# Antibody Fv designs against Brucella canis BCAN_A0183

Target, the UPF0102 protein BCAN_A0183: MTDLREKKRIAFFRGHSAERLAAFALMLKGFRIVARRYRTRLGEIDLIARRGDLVLIVEVKARASFEAAQFAVTPQAMRRIEAAADLWLQRQTDRARLSLRFDMVAVLPRRWPKHVPAFFTAGHYG

Starting Fv, numbered sequentially along each chain: VH: EVQLVESGGVLVKPGGSLKLSCAASGFTLSDYYMSWVRQTPEKRLEWVATISKGRGYTYYTDDVKGRFTVSRDNARNNLFLQMSHLRSEDTGIYYCSRRYLVTQKGFWGRGTTLTVSS VL: DIQMTQSPTSLSVSVGETVTITCRISENADLFVAWYQQKEGKSPQLLVYAASNLADGVPSRFSGSGSGTQYSLKINSLQSEDFGNYYCQHYRTSRLTFGGGTKVEIK

Co-folded model of the target and the binder:
Amino acid sequence: MTDLREKKRIAFFRGHSAERLAAFALMLKGFRIVARRYRTRLGEIDLIARRGDLVLIVEVKARASFEAAQFAVTPQAMRRIEAAADLWLQRQTDRARLSLRFDMVAVLPRRWPKHVPAFFTAGHYG
Amino acid sequence: EVQLVESGGVLVKPGGSLKLSCAASGFTLSDYYMSWVRQTPEKRLEWVATISKGRGYTYYTDDVKGRFTVSRDNARNNLFLQMSHLRSEDTGIYYCSRRYLVTQKGFWGRGTTLTVSS
Amino acid sequence: DIQMTQSPTSLSVSVGETVTITCRISENADLFVAWYQQKEGKSPQLLVYAASNLADGVPSRFSGSGSGTQYSLKINSLQSEDFGNYYCQHYRTSRLTFGGGTKVEIK
Repeated sequence: MTDLREKKRIAFFRGHSAERLAAFALMLKGFRIVARRYRTRLGEIDLIARRGDLVLIVEVKARASFEAAQFAVTPQAMRRIEAAADLWLQRQTDRARLSLRFDMVAVLPRRWPKHVPAFFTAGHYG
Repeated sequence: EVQLVESGGVLVKPGGSLKLSCAASGFTLSDYYMSWVRQTPEKRLEWVATISKGRGYTYYTDDVKGRFTVSRDNARNNLFLQMSHLRSEDTGIYYCSRRYLVTQKGFWGRGTTLTVSS
Repeated sequence: DIQMTQSPTSLSVSVGETVTITCRISENADLFVAWYQQKEGKSPQLLVYAASNLADGVPSRFSGSGSGTQYSLKINSLQSEDFGNYYCQHYRTSRLTFGGGTKVEIK
């Protein structure tokens, strides 16, 4: 991504547009979107998607390249996402059956979104 | 340094009751999902119970529901497993385990042995 | 309930051999699989999580793989300290299920 016009087009993908495209890509994989921009006092989750007992906690990154998307997620952000996910989970009536996976979706200019399963250390284990 | 030390395992007759303890040091219990896992004499590992971080929602394997209660004392940083109506099938080594989270390592205690027999 | 079938139940092998342990799970595990090692008189120790990620400090001769309903743990060039029991685990956020175990012992 070296074209100046391309850099301006990347700014277009910020916010709701990137999240809608990411949501659509996940729905094509059979996921149902159960929350968008899920806010809590502890943090915010871009998307929560579900397929059966699998729950995706999704961070959406709209960047010029996949490398840039990978570096956009910090340890502090991960801790906040985990905290918000735990609050969401506690509100679910079937929470005992659920498995949370922490995924990233990279939204790149003029490319289909790249879904990275388990981009973060997966849920609760051990 | 993180440590988990289980205690309270003894010989108990069927139908009896017992409370196991797990003393935690080096971390705050209520910041983590904590589980009890037992190992049978046949060396099978069986999940028993989990208590969630924060509010402490509890989860149990089916065969202990109504008989076992997991709890914690945040002031003393202790995890407990209250057991009642004990059966010979409950015999085993009981481990206290700190579950892994996205950015945090898990940990297993050394276990305490419960024997349920006549 | 999830049923987990771990095979083989036991192995008798020599140092330097390659060992593969398999875990079949009654439904899609979605990579929520861990592997544990337990030496005599010790608590279980995590080797692999999320199907293929090595836990900190685990030698590279260990590897995990698999997807869907079938997962494997491989030990390349087995060392004398690798004898012991091995368990697969399917994990949910609140609940855990373990395989029946595999005893790896010296031939």

All structures and binding outcomes here were computed, and none was measured.

## The heavy-chain loops

Design 1, heavy G54->I, probably left the Fv binding the target far less tightly, by prediction. This CDR-H2 glycine had made no consistent contact with the target, and the mutant could not be placed reliably. Lost contacts did not explain the result, but glycine permits backbone turns that a branched isoleucine resists, so the loop's shape may have suffered.

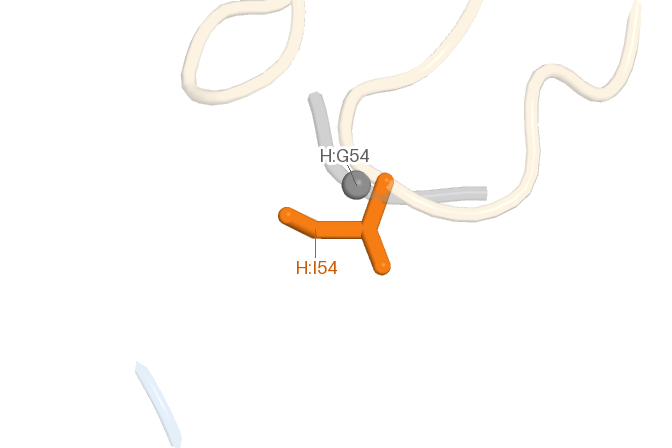
Heavy G54->I laid onto the earlier pose, with the old residue gray and the new one orange; target residues, blue in these close-ups, are too distant to be drawn. Throughout, dashed lines are the polar contacts of just the one model drawn; the text counts only contacts that most of the models share.

In design 2, heavy R99->H had essentially no effect on predicted binding. The CDR-H3 arginine had hydrogen-bonded to the backbone of target H124 and rested against H124 and Y125, whereas the shorter histidine held no lasting contact. The Fv moved, losing other links to the target's C-terminal tail, while heavy L101 reached target D86 and light R92 bonded to target S99. These gains may have offset the losses. The starting Fv remained the running best.

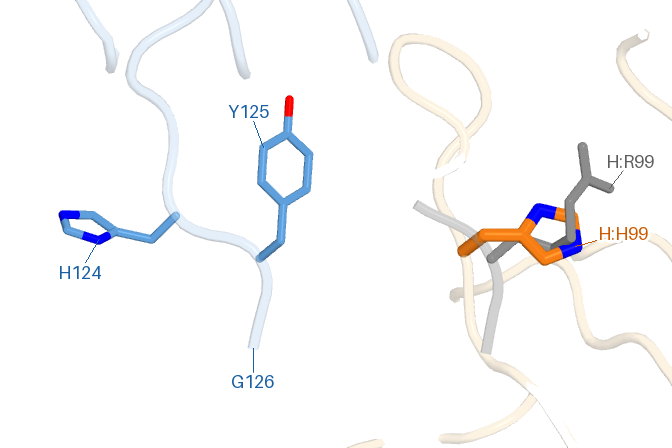
Heavy R99->H with target H124, Y125 and G126.

## CDR-L1 and the target's strands

Design 3, the light D30->Y variant, was a drop, predicted to bind far worse. The aspartate had formed a salt bridge with target R51 and leaned on L54. The tyrosine version yielded no trustworthy complex. A large, neutral ring may have been a poor substitute for a small acid beside an arginine.

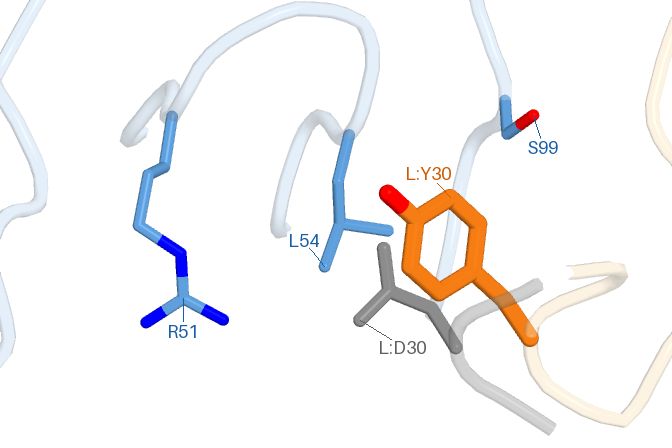
Light D30->Y with target R51, L54 and S99.

Design 4, light F32->W, was expected to leave the Fv binding much less tightly. The phenylalanine had lain across target L54, S99, L100 and R101, and with tryptophan no dependable binding position emerged. The larger double ring may not have fitted against these strands.

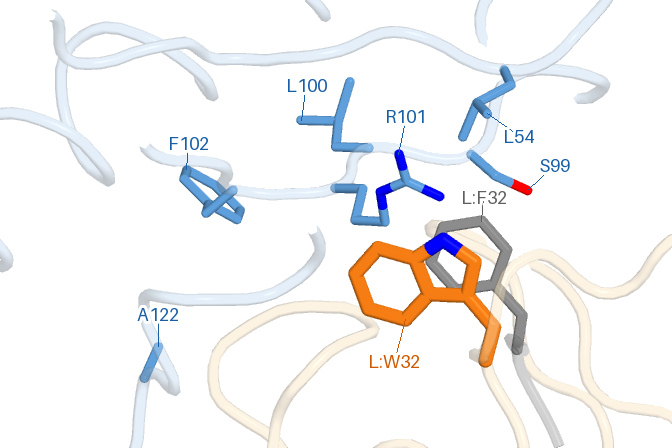
Light F32->W with target L54, S99, L100, R101, F102 and A122.

In design 5, light F32->Y greatly weakened predicted binding. Tyrosine adds only a hydroxyl to the ring that had covered target L54 and S99 to R101, yet the placement again became uncertain. This suggested little spare room at the ring's tip.

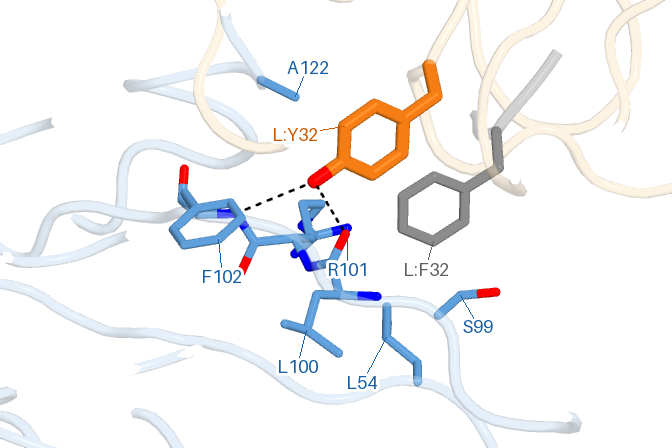
Light F32->Y with target L54, S99, L100, R101, F102 and A122.

## Around target D86 and the C-terminal tail

Design 6, the heavy Y33->W variant, brought no gain and no loss in the prediction. The CDR-H1 tyrosine had hydrogen-bonded to target D86 and touched H124. Tryptophan kept H124 and reached target L89 but gave up the D86 bond, and light R92 lost its bond to the backbone of target R97. Added nonpolar contact may have balanced the missing polar ones.

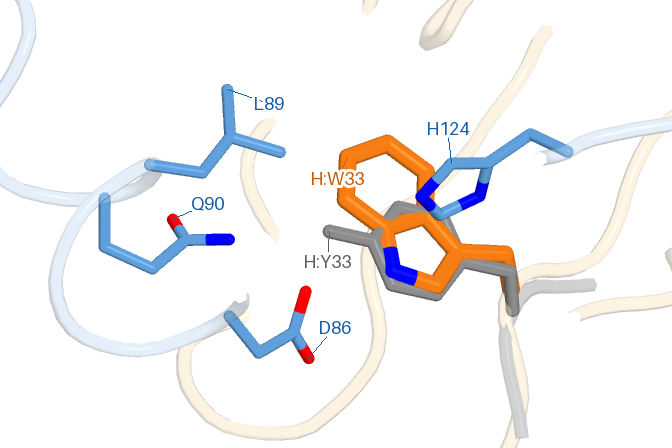
Heavy Y33->W with target D86, L89, Q90 and H124.

Design 7, light F32->E, left the modelled Fv binding about as tightly as the running best. Glutamate replaced the ring's broad contact with a hydrogen bond to target S99. As the Fv resettled, heavy V102 met target Y125 and heavy T103 met T121, while heavy Y33 and R99 let go of target H124. A flexible side chain perhaps allowed an adjustment that the enlarged rings had not.

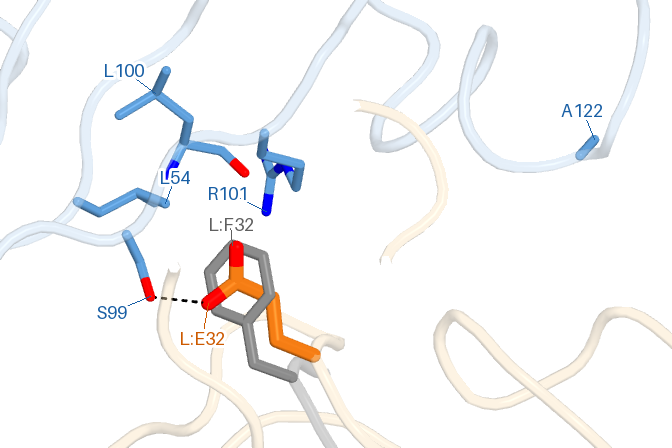
Light F32->E with target L54, S99, L100, R101 and A122.

In design 8, light Y91->K made no real difference to computed binding. The CDR-L3 tyrosine had sat against target Y125, while lysine only grazed target S99. In a shifted arrangement, heavy L101 gained target A85 and D86, light T93 bonded to the backbone of target R95, and heavy Y33 and R99 again released target H124. The tail contacts appeared to be replaceable.

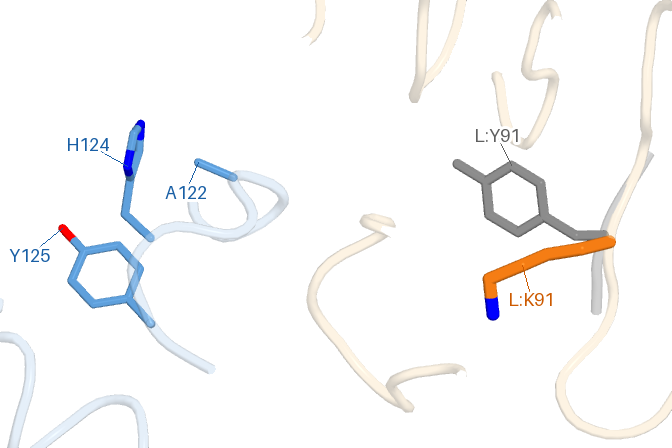
Light Y91->K with target A122, H124 and Y125.

Design 9, the heavy K53->L variant, was a drop, predicted to bind worse. The CDR-H2 lysine had rested on target D86, and the leucine version had no reliable docked position. Although no salt bridge had been present, a positive charge probably suited this acidic stretch of helix better than a hydrocarbon did.

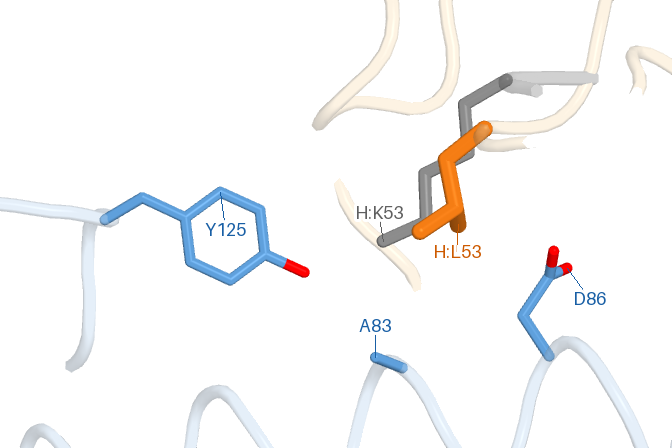
Heavy K53->L with target A83, D86 and Y125.

Design 10, heavy Y100->H, was predicted to leave the Fv binding far more tightly. The CDR-H3 tyrosine had lain against target Y125, and their backbones had shared a hydrogen bond. Histidine only brushed target E82 and Y125. The Fv repositioned, with heavy Y59 gaining a hydrogen bond to target Q90 and heavy L101 meeting target F102, as heavy Y33 and R99 left target H124.

Histidine's own contacts were too faint to explain the gain. The smaller ring may instead have let CDR-H3 settle onto the hydrophobic surface around target F102. This design became the running best.

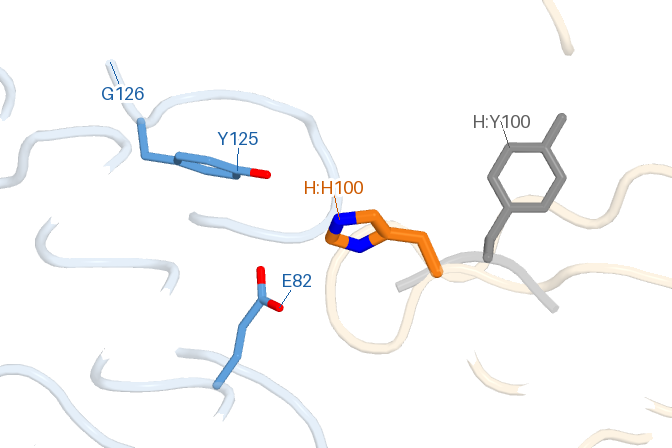
Heavy Y100->H with target E82, Y125 and G126.

## The light-chain loops

In design 11, built on heavy Y100->H, light S94->T improved predicted binding. The CDR-L3 serine had been in faint contact with target R95 and A96. Threonine kept both and came just within reach of target L89. Its extra methyl may have filled a small gap or steadied the loop, though such light contacts left the cause uncertain. The double mutant became the running best and the parent of subsequent designs.

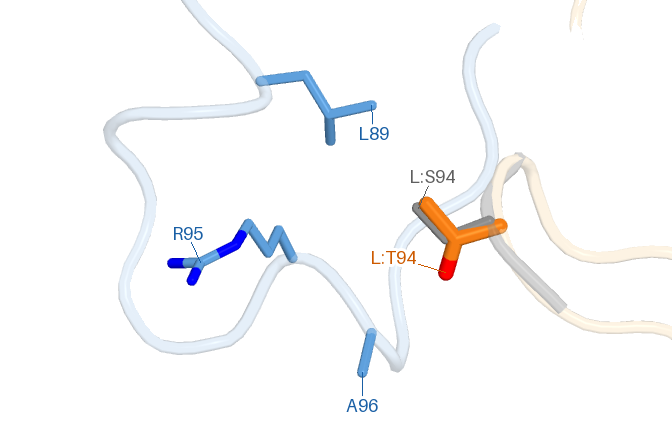
Light S94->T with target L89, R95 and A96.

Design 12, the light D30->H variant, was a drop, with weaker binding expected. In the running best, the aspartate touched target L54 but no longer bridged to R51. Histidine touched L54 too, so the contacts did not account for the decline. A negative charge near target R51 and R101 may have helped even without a direct bridge.

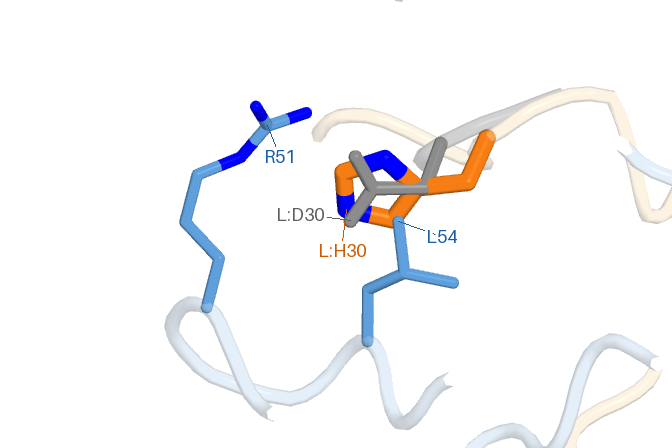
Light D30->H with target R51 and L54.

Design 13, light F32->L, left the Fv binding less tightly in the prediction. Phenylalanine had covered target L54, S99 and L100, but leucine met only R101. The Fv slid, letting light D30 bridge to target R51 and bond to R101, and parting light E27 from the like-charged target D53. However, heavy K53 lost a salt bridge it had formed with target E82, and heavy Y59 traded its packing against target R95 for A96. Hydrophobicity alone apparently could not replace the flat ring.

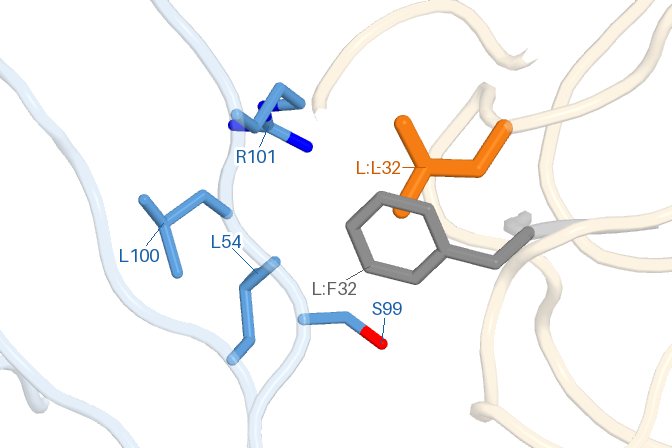
Light F32->L with target L54, S99, L100 and R101.

In design 14, light D30->N sharply weakened modelled binding. The Fv adopted a different pose, in which asparagine, far from the aspartate's partner, target L54, lay against target F71 and bonded to the backbones of F71 and V73. Because asparagine is nearly the same size as aspartate, this pointed to charge as important for the earlier placement.

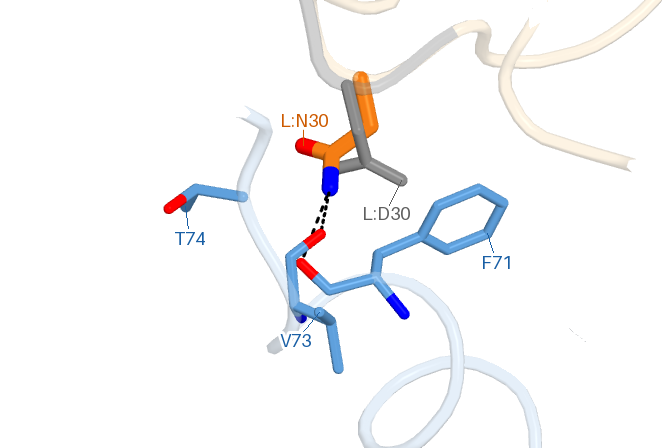
Light D30->N, with the old binder laid onto the new pose, beside target F71, V73 and T74.

## CDR-H3 and CDR-L1

Design 15, the heavy L101->Q variant, showed neither gain nor loss in predicted binding. Leucine had rested on target F102. Glutamine instead lay along target E82 and hydrogen-bonded to its backbone and to D86, while heavy Y59 stopped packing against target R95. Sitting between a hydrophobic patch and an acidic helix, this position seemed able to use either. The running best kept leucine.

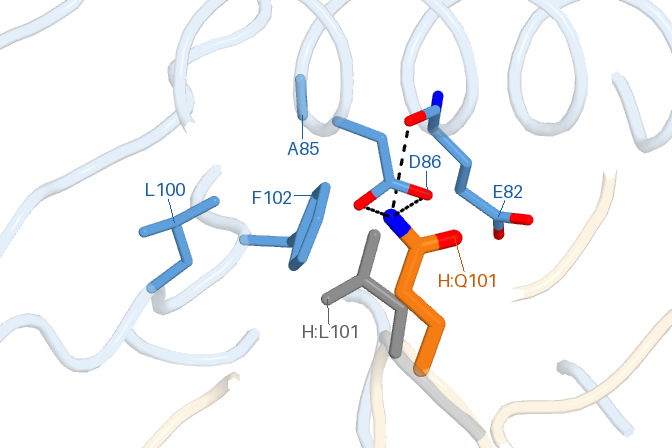
Heavy L101->Q with target E82, A85, D86, L100 and F102.

Design 16 repeated light F32->Y on the double mutant, and was predicted to leave it binding far less tightly. Tyrosine exchanged the packing against target L54, S99 and L100 for contact with R101 and hydrogen bonds to the backbones of L100, R101 and F102. Heavy Y59 also gained target A96. The new bonds did not compensate, perhaps because accommodating the hydroxyl pulled the ring from its seat.

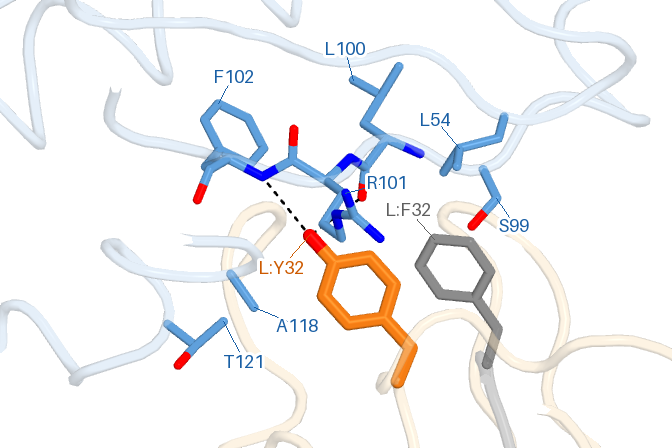
Light F32->Y with target L54, S99, L100, R101, F102, A118 and T121.

In design 17, light D30->I greatly reduced computed binding. Isoleucine touched target L54 just as aspartate had, so the contacts offered no explanation. Like every other replacement tried here, it removed the negative charge.

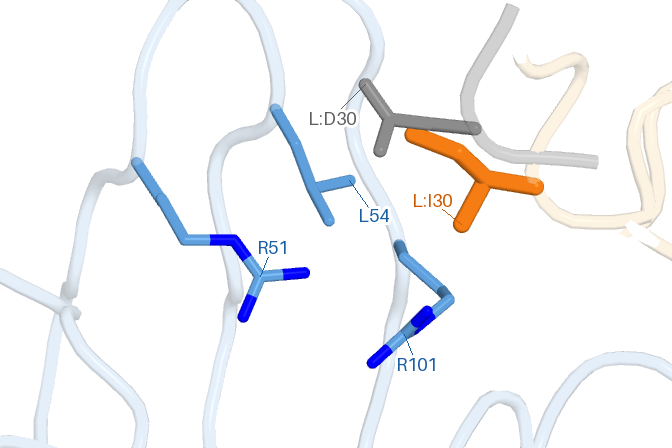
Light D30->I with target R51, L54 and R101.

## What the target wants

The best design overall was design 11, heavy Y100->H + light S94->T, with a confidently modelled interface and far better predicted binding than the start.

Its sequence: VH: EVQLVESGGVLVKPGGSLKLSCAASGFTLSDYYMSWVRQTPEKRLEWVATISKGRGYTYYTDDVKGRFTVSRDNARNNLFLQMSHLRSEDTGIYYCSRRHLVTQKGFWGRGTTLTVSS VL: DIQMTQSPTSLSVSVGETVTITCRISENADLFVAWYQQKEGKSPQLLVYAASNLADGVPSRFSGSGSGTQYSLKINSLQSEDFGNYYCQHYRTTRLTFGGGTKVEIK

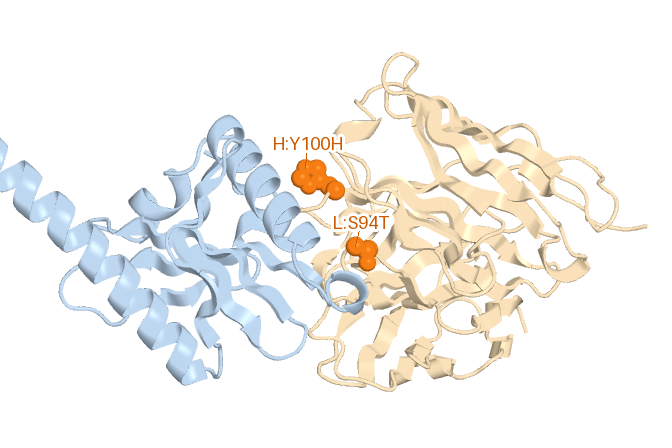
The final complex, target pale blue and binder pale orange, with the side chains changed from the start as orange spheres.

On the target's helices, the predictions favored polar aromatics and a positive charge. Heavy Y33 and Y59 hydrogen-bonded among target D86, Q90 and R95, heavy Y57 lay against Q90 and R95, and heavy K53 paired with target E82. Heavy V102, never varied, sat among target M78, F102, F120 and Y125, while heavy position 101 accepted leucine or glutamine. Histidine was preferred to tyrosine at heavy 100, and a firm hold on the target's tail appeared dispensable.

Along the strands, the predictions favored aspartate at light 30 and phenylalanine at light 32, both against target L54. Only glutamate matched that phenylalanine, and only in the starting Fv. In CDR-L3, light R92 bridged to target D53, light T93 bonded to the backbones of target L98 and L100, and threonine outdid serine at light 94.

The predictions argued against removing the charge at light 30 or heavy 53, putting a larger ring or leucine at light 32, and replacing heavy G54 with isoleucine.